# Shaping a minibinder against a Sulfurovum HigA antidote protein

The starting design is an 87-residue minibinder that lays its second and third helices against the target, a HigA family addiction module antidote protein from Sulfurovum. All structures and binding outcomes here are computed predictions, not laboratory measurements.

Target sequence: MNKIEPIHAGEILLEEFMQPFKISQNALAKSLNVSPRRINEIVNRKRAITADTALRLSNFFGNSAEFWMNLQNKYELEMARDKLSKGIDKEVKLYPALLDGIYTQQLNY

Starting design: MNPEDLTIEELKEATNELEAILDKLKEAGDREAAVAIFMGLEAYFHGLRKKAAETDDPDVKEVVAEKLAIQREGEDDMIDYFTSRRQ

Predicted structure:
């Protein structure tokens, strides 16, 4: 019963945007004016899509920069949940003021 | 057709048409065609973004902002589509 591994934003870049349109890593790096190493590391899941890269991708593909950032954010949260499940509940408690005070004072009968 | 050469009204019409086609292709399960239409749709939204950046007219900026909010909603849907597990 293996869970599905989270999908890195670089996998989407490679599989859905580059491969179908026959865009090589070197051609993309040239178009984005970034090093080929940056593109290589992103598509191999070794480097996150940062805001700088997202803005460059947005100008090239037409997506919003938020599209790329949200792909990366989804991956990072899913990875973190997989690694840190249960530990955070023990380490971090709900802020106590959210559980009392304000609402009872406002509900004076 | 180059999105930068289109008028705002032409861009709006093109995005409306492609949005409807995208929905049908996703429903039909034609992933490759859906992605291609999505890429074309994003290019037209890029054209709208450029038109808004080139003017001070607040009415144009408001109309484009409304379409870009729709782009964002469609992009969130496509994030789910892209990241749904390949069977």
């Amino acid at each position: 019963m293996n869970k599905i591994e989270p999908i890195h934003a670089g996998e989407i870049l490679l599989e859905e945007f580059m491969q179908p349109f026959k865009i090589s890593q070197n051609a993309l790096a040239k178009s984005l004016n970034v090093s080929p190493r940056r593109i290589n590391e992103i598509v191999n899941r070794k480097r996150a899509i940062t805001a700088d890269t997202a803005l460059r991708l947005s100008n090239f593909f037409g997506n919003s920069a938020e599209f790329w950032m949200n792909l990366q954010n989804k991956y990072e949260l899913e990875m973190a949940r997989d690694k840190l499940s249960k530990g955070i509940d023990k380490e971090v408690k709900l802020y106590p003021a959210l559980l009392d005070g304000i609402y009872t004072q406002q509900l004076n009968y | 057709m180059n999105p930068e050469d289109l008028t705002i009204e032409e861009l709006k019409e093109a995005t409306n048409e492609l949005e409807a086609i995208l929905d049908k292709l996703k429903e039909a399960g034609d992933r490759e065609a859906a992605v291609a239409i999505f890429m074309g749709l994003e290019a037209y939204f890029h054209g709208l973004r450029k038109k808004a950046a080139e003017t001070d007219d607040p009415d144009v900026k408001e109309v484009v902002a409304e379409k870009l909010a729709i782009q964002r909603e469609g992009e969130d849907d496509m994030i789910d589509y892209f990241t749904s597990r390949r069977q």

On binder helix 2, Phe38 and Met39 cover a patch of target phenylalanines, while Arg31 pairs with target Glu16. On helix 3, Ile79 and Phe82 extend the nonpolar contact, flanked by polar links from Arg72, Glu75 and Arg86. Each candidate mutates the working design, meaning the best so far, and is compared with it.

## Around the target's Ser64

Q: Binder Glu75, on helix 3, hydrogen-bonds to the side chain and backbone of target Ser64 and rests against Phe67. What does E75S do?

A: Predicted binding is much weaker. Ser75 only grazes target Phe67 and is probably too short to reach Ser64. New helix 2 contacts do not compensate.

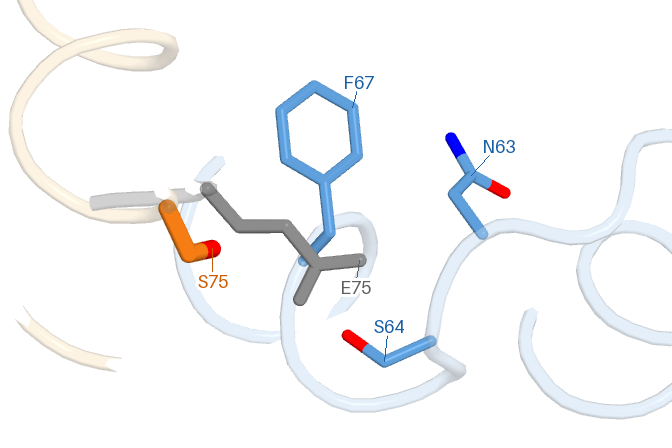
E75S beside target Ser64 and Phe67, with the old side chain gray, the new one orange and target residues blue. Here and below, any dashes link polar atoms that lie close in one sampled model; the discussion ignores those that don't recur across predictions.

Q: One turn away, binder Arg72 hydrogen-bonds to target Ser64 and lies against Glu66. How does R72N fare?

A: It underperforms in silico. Asn72 holds no lasting target contact, suggesting that arginine's reach matters.

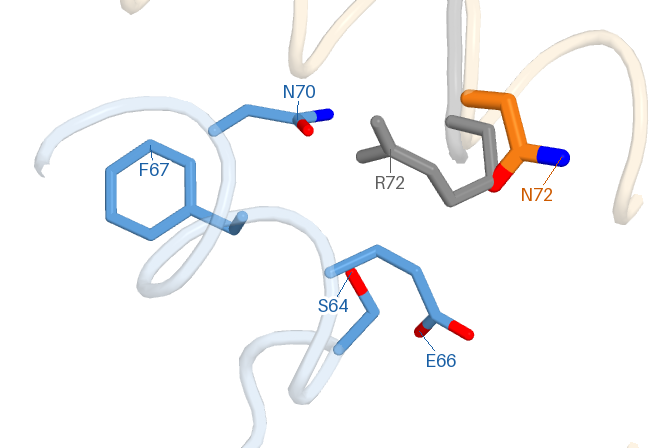
R72N with target Ser64, Glu66, Phe67 and Asn70.

Q: Binder Glu75 bonds to target Ser64, and binder Ile79 sits against target Phe67, Asn70 and Leu71. What about E75T with I79Q?

A: Predicted affinity falls sharply, and the binder cannot be placed reliably. Shortening the glutamate or putting an amide in a nonpolar spot could each be responsible.

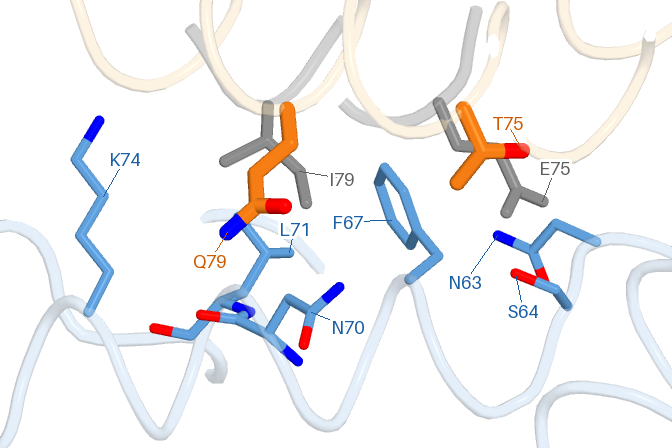
E75T and I79Q near target Ser64, Phe67, Asn70 and Leu71.

## The aromatic patch and its acidic border

Q: Binder Met39, on helix 2, nestles among target Phe17, Phe21 and Phe61. What follows from M39L?

A: Predicted affinity rises, and this becomes the working design. Leu39 keeps those rings and adds target Asn63, while binder Glu32 and Val35 settle onto the target. Binder Glu75 loses its backbone bond to target Ser64 but keeps the side-chain one. The branched, less flexible leucine may seat the helix better.

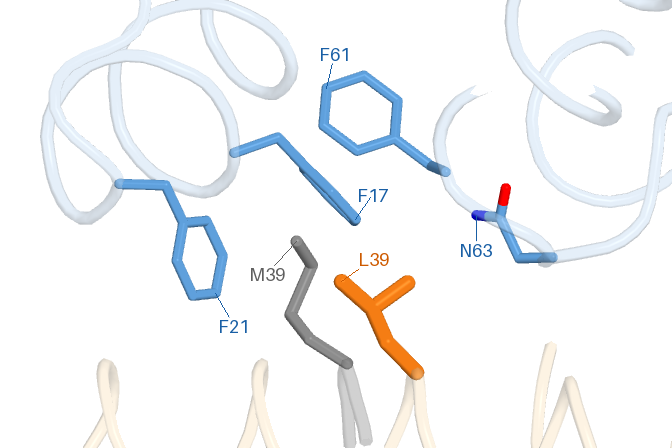
M39L among target Phe17, Phe21, Phe61 and Asn63.

Q: At the end of helix 3, binder Arg86 now touches target Ile7 and forms a salt bridge with Glu11. What does R86Y do?

A: It comes out far behind in the prediction. Tyr86 keeps target Ile7 and hydrogen-bonds to Glu15, which in this setting apparently cannot replace a positive charge beside acidic residues.

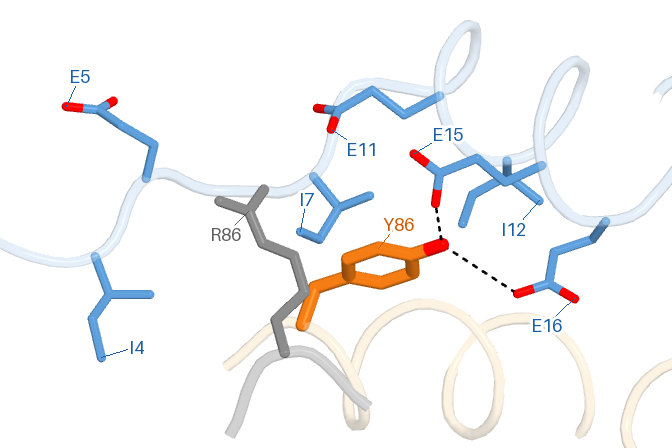
R86Y near target Ile7, Glu11 and Glu15.

Q: Binder Glu32 touches target Pro20, binder Leu39 fills the aromatic patch, and binder Met78 brushes target Phe67. How do E32V, L39M and M78G fare together?

A: Predicted binding is far weaker, with no dependable arrangement of the complex. Undoing the leucine gain may contribute, as may a helix-loosening glycine, but the effects cannot be separated.

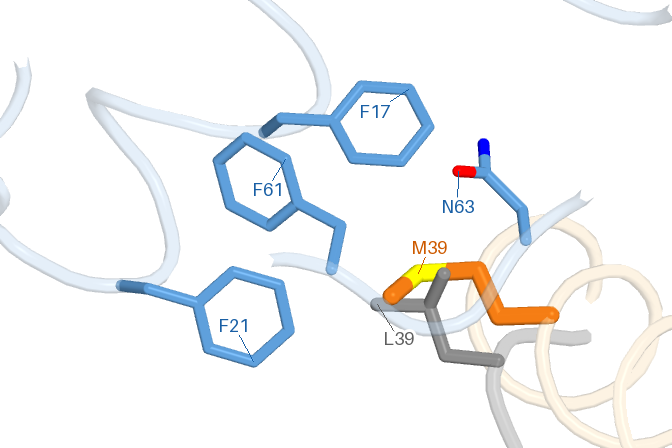
L39M with target Phe17, Phe21, Phe61 and Asn63.

Q: Binder Ala43 skims target Gly62, while binder Ile79 meets target Phe67, Asn70, Leu71 and Lys74. What happens with A43P and I79L?

A: The pair underperforms badly in silico, and its placement is uncertain. Proline could distort helix 2, though leucine's different shape may also matter.

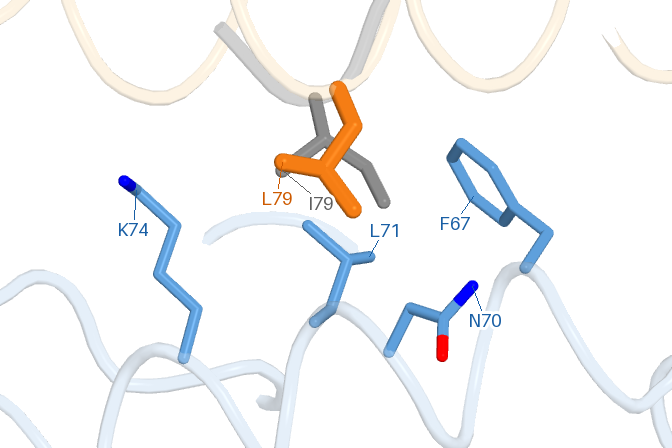
I79L facing target Phe67, Asn70, Leu71 and Lys74.

Q: Binder Arg31 and Arg72 now form salt bridges with target Glu16 and Glu66, respectively. What about R31H with R72A?

A: Predicted affinity is much lower. Neither replacement keeps a stable contact, and binder Leu39 slips off target Phe17. Losing both charge pairs is the likely cause.

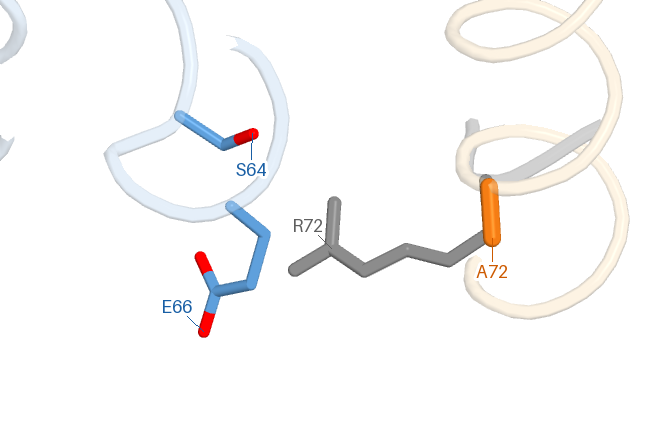
R72A beside target Ser64 and Glu66.

Q: What does R31I do alone, replacing the helix 2 arginine paired with target Glu16?

A: Predicted binding is weaker. Ile31 scarcely reaches that glutamate and cannot complement its charge, so the salt bridge appears useful.

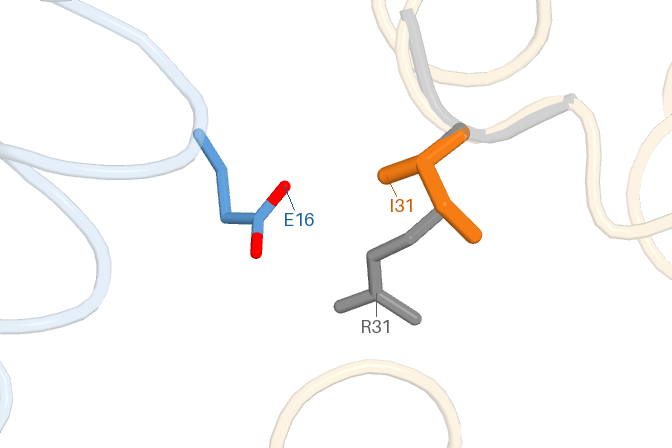
R31I opposite target Glu16.

## Along the two contact helices

Q: On helix 3, binder Phe82 contacts target Ile12, Glu16, Phe17 and Phe67, and binder Thr83 contacts target Ile7 and Lys74. How does F82L with T83V fare?

A: It comes out ahead in the prediction, and both mutations are carried forward. Leu82 keeps only target Ile12 and Glu16, Val83 adds Ile12, and binder Met78 settles against target Phe67. Compact aliphatic side chains may fit better here, though this candidate cannot divide the credit.

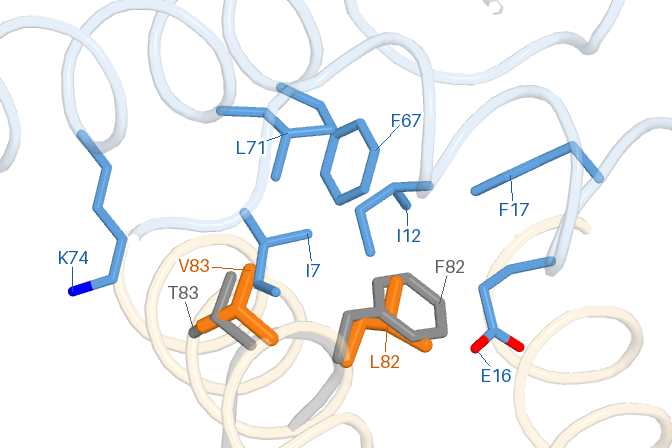
F82L and T83V near target Ile7, Ile12, Glu16, Phe17 and Phe67.

Q: Binder Glu32, on helix 2, leans on Pro20 in a target loop. What does E32V do alone?

A: Predicted affinity is about the same, so the mutation is not kept. Val32 still meets the proline, suggesting that this contact needs no charge. Gains and losses elsewhere seem to cancel.

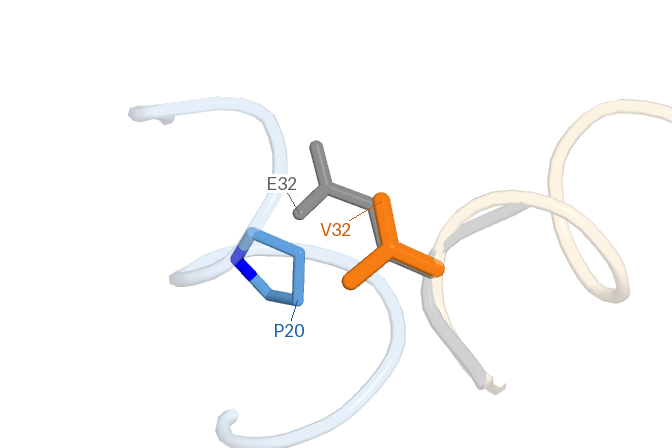
E32V next to target Pro20.

Q: Binder Arg31 pairs with target Glu16, while binder Glu42 touches target Asn63 and bonds to the Ser64 backbone. What follows from R31L with E42D?

A: Predicted affinity falls steeply, and no trustworthy binding position emerges. Leucine cannot form the salt bridge, and aspartate may be too short for the backbone bond. Either could contribute.

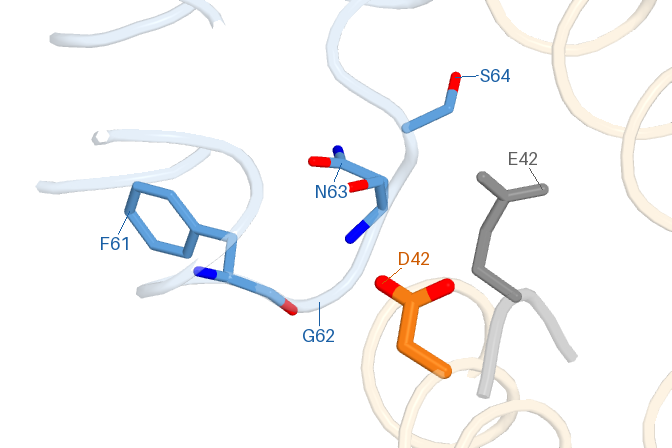
E42D beside the target loop from Phe61 to Ser64.

Q: Binder Ile79 lies against target Phe67, Asn70 and Leu71. How does I79V, one carbon smaller, fare?

A: It underperforms in silico. Val79 keeps those neighbours and adds target Lys74, so its own contacts do not explain the result. A subtle repositioning might, since binder Glu42 loses its bond to target Ser64 and binder Val83 leaves target Ile12.

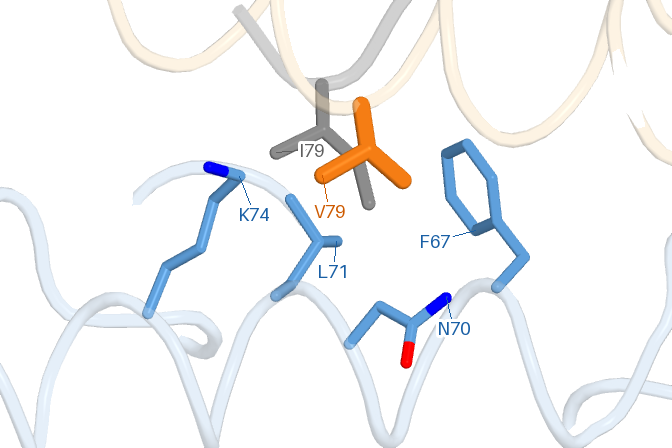
I79V with target Phe67, Asn70, Leu71 and Lys74.

## The Pro20 loop and the end of helix 3

Q: Binder Glu32 touches target Pro20, and binder Arg85 now has no regular partner. What about E32V with R85K?

A: Predicted binding is essentially unchanged, and the working design stays. Val32 keeps the proline contact, while Lys85 finds no lasting partner, probably making it a neutral exchange of positive charges.

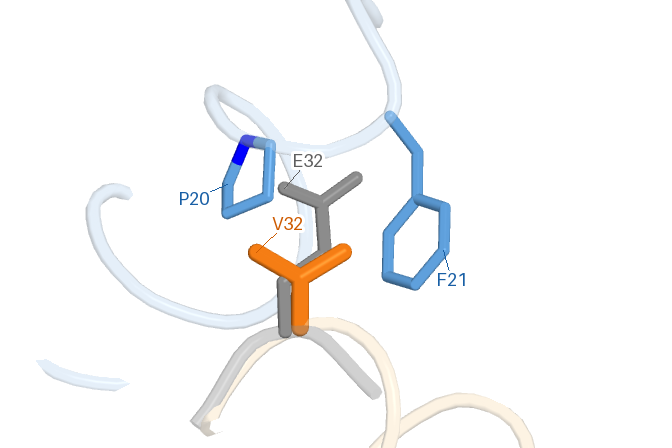
E32V near target Pro20 and Phe21.

Q: Binder Arg86 touches target Ile7 and pairs with Glu11 and Glu15. What happens when R86Y joins E32V, at target Pro20, and R85K, at the unpartnered position?

A: This candidate outperforms the working design in silico and replaces it. Tyr86 lies across target Ile7, Ile12 and Glu15 and hydrogen-bonds to Glu16. Lys85 now pairs with that same Glu16, and Val32 adds target Phe21.

The other two mutations are neutral together, so tyrosine makes the difference here, despite its earlier cost. Its value seems to depend on its neighbours: perhaps binder Lys85 supplies a substitute salt bridge, or Leu82 and Val83 let the ring settle.

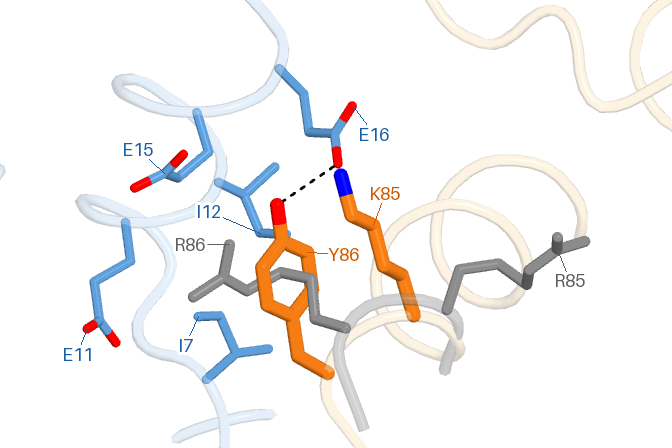
R85K and R86Y near target Ile7, Ile12, Glu15 and Glu16.

## The nonpolar centre and its edges

Q: Binder Ala36 touches target Phe21, binder Asp80 pairs with target Lys74, and the binder's terminal Gln87 grazes target Lys74 and Glu78. How do A36F, D80Y and Q87K fare?

A: Predicted affinity is far lower. Phe36 still meets target Phe21, but binder Val32 loses it. Tyr80 has no stable partner, and Lys87 only brushes target Ile4. The lost salt bridge and crowding on helix 2 are both plausible causes.

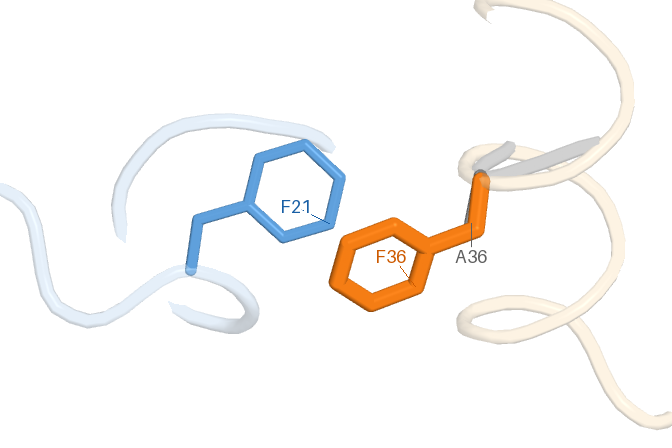
A36F against target Phe21.

Q: Binder Leu39 contacts target Phe17, Phe61 and Asn63; binder Glu75 bonds to target Ser64; binder Leu82 meets target Ile12, Glu16 and Phe17. What do L39Y, E75N and L82Y do?

A: They come out far behind in the prediction, leaving the binder's position unresolved. The tyrosines may crowd the centre, and asparagine may fall short of the serine.

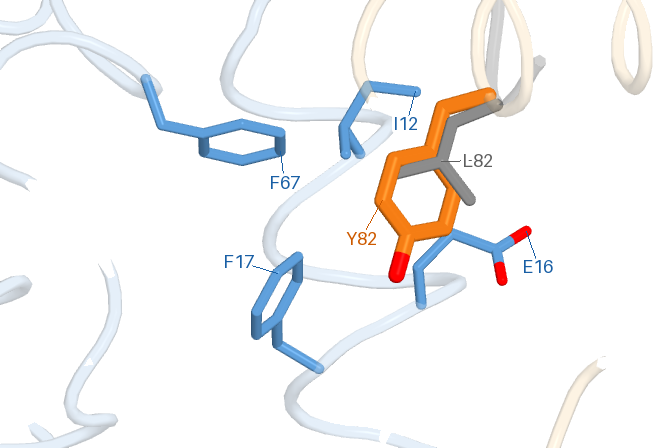
L82Y among target Ile12, Glu16, Phe17 and Phe67.

Q: With binder Leu82 against target Ile12, Glu16 and Phe17, what does the reversal L82F do?

A: Predicted binding is much weaker. Phe82 keeps those contacts and adds target Phe67, but binder Ala36 loses target Phe21. The larger ring may disturb the fit nearby, so touching more of the target need not help.

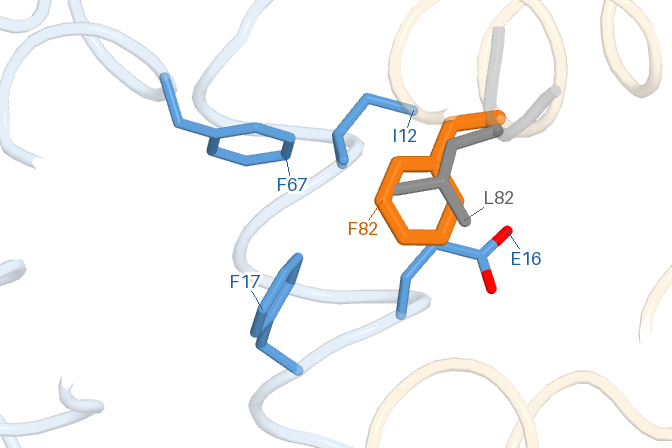
L82F among target Ile12, Glu16, Phe17 and Phe67.

## The whole interface

The best design carries E32V, M39L, F82L, T83V, R85K and R86Y. Its predicted affinity is far higher than the starting design's, and its interface is modelled with confidence.

Final design: MNPEDLTIEELKEATNELEAILDKLKEAGDRVAAVAIFLGLEAYFHGLRKKAAETDDPDVKEVVAEKLAIQREGEDDMIDYLVSKYQ

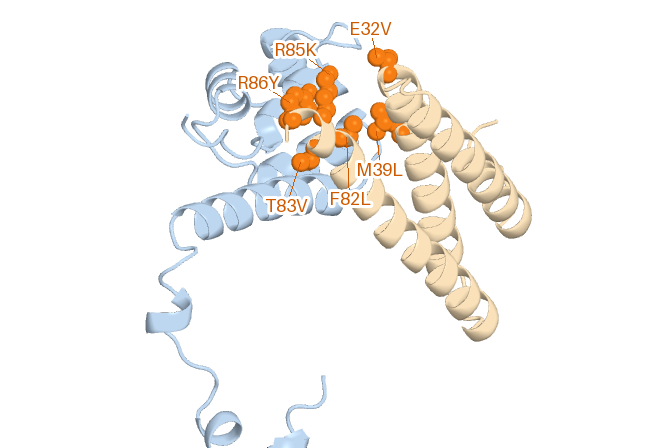
The final complex, with the target pale blue, the binder pale orange and side chains changed from the start as orange spheres.

At the centre, the predictions favor medium-sized aliphatic side chains: binder Leu39 on the target's phenylalanine patch, Ile79 against target Phe67 and Leu71, and Leu82 with Val83 near target Ile12 and Ile7. Binder position 32 accepts glutamate or valine.

Around this centre, they favor long, charged side chains: binder Arg31 for target Glu16, Arg72 for target Glu66 and Glu75 for target Ser64. Binder Glu42 and Asp80 also look worth keeping, though that evidence comes from combined mutations. Binder Tyr86 is favored alongside Val32, Leu82, Val83 and Lys85, and disfavored without that set.

The predictions argue against shortening the polar anchors, removing salt bridges without a substitute, trimming binder Ile79 or placing an aromatic ring at position 82. Proline and glycine within the contact helices also look risky, although neither is tested alone.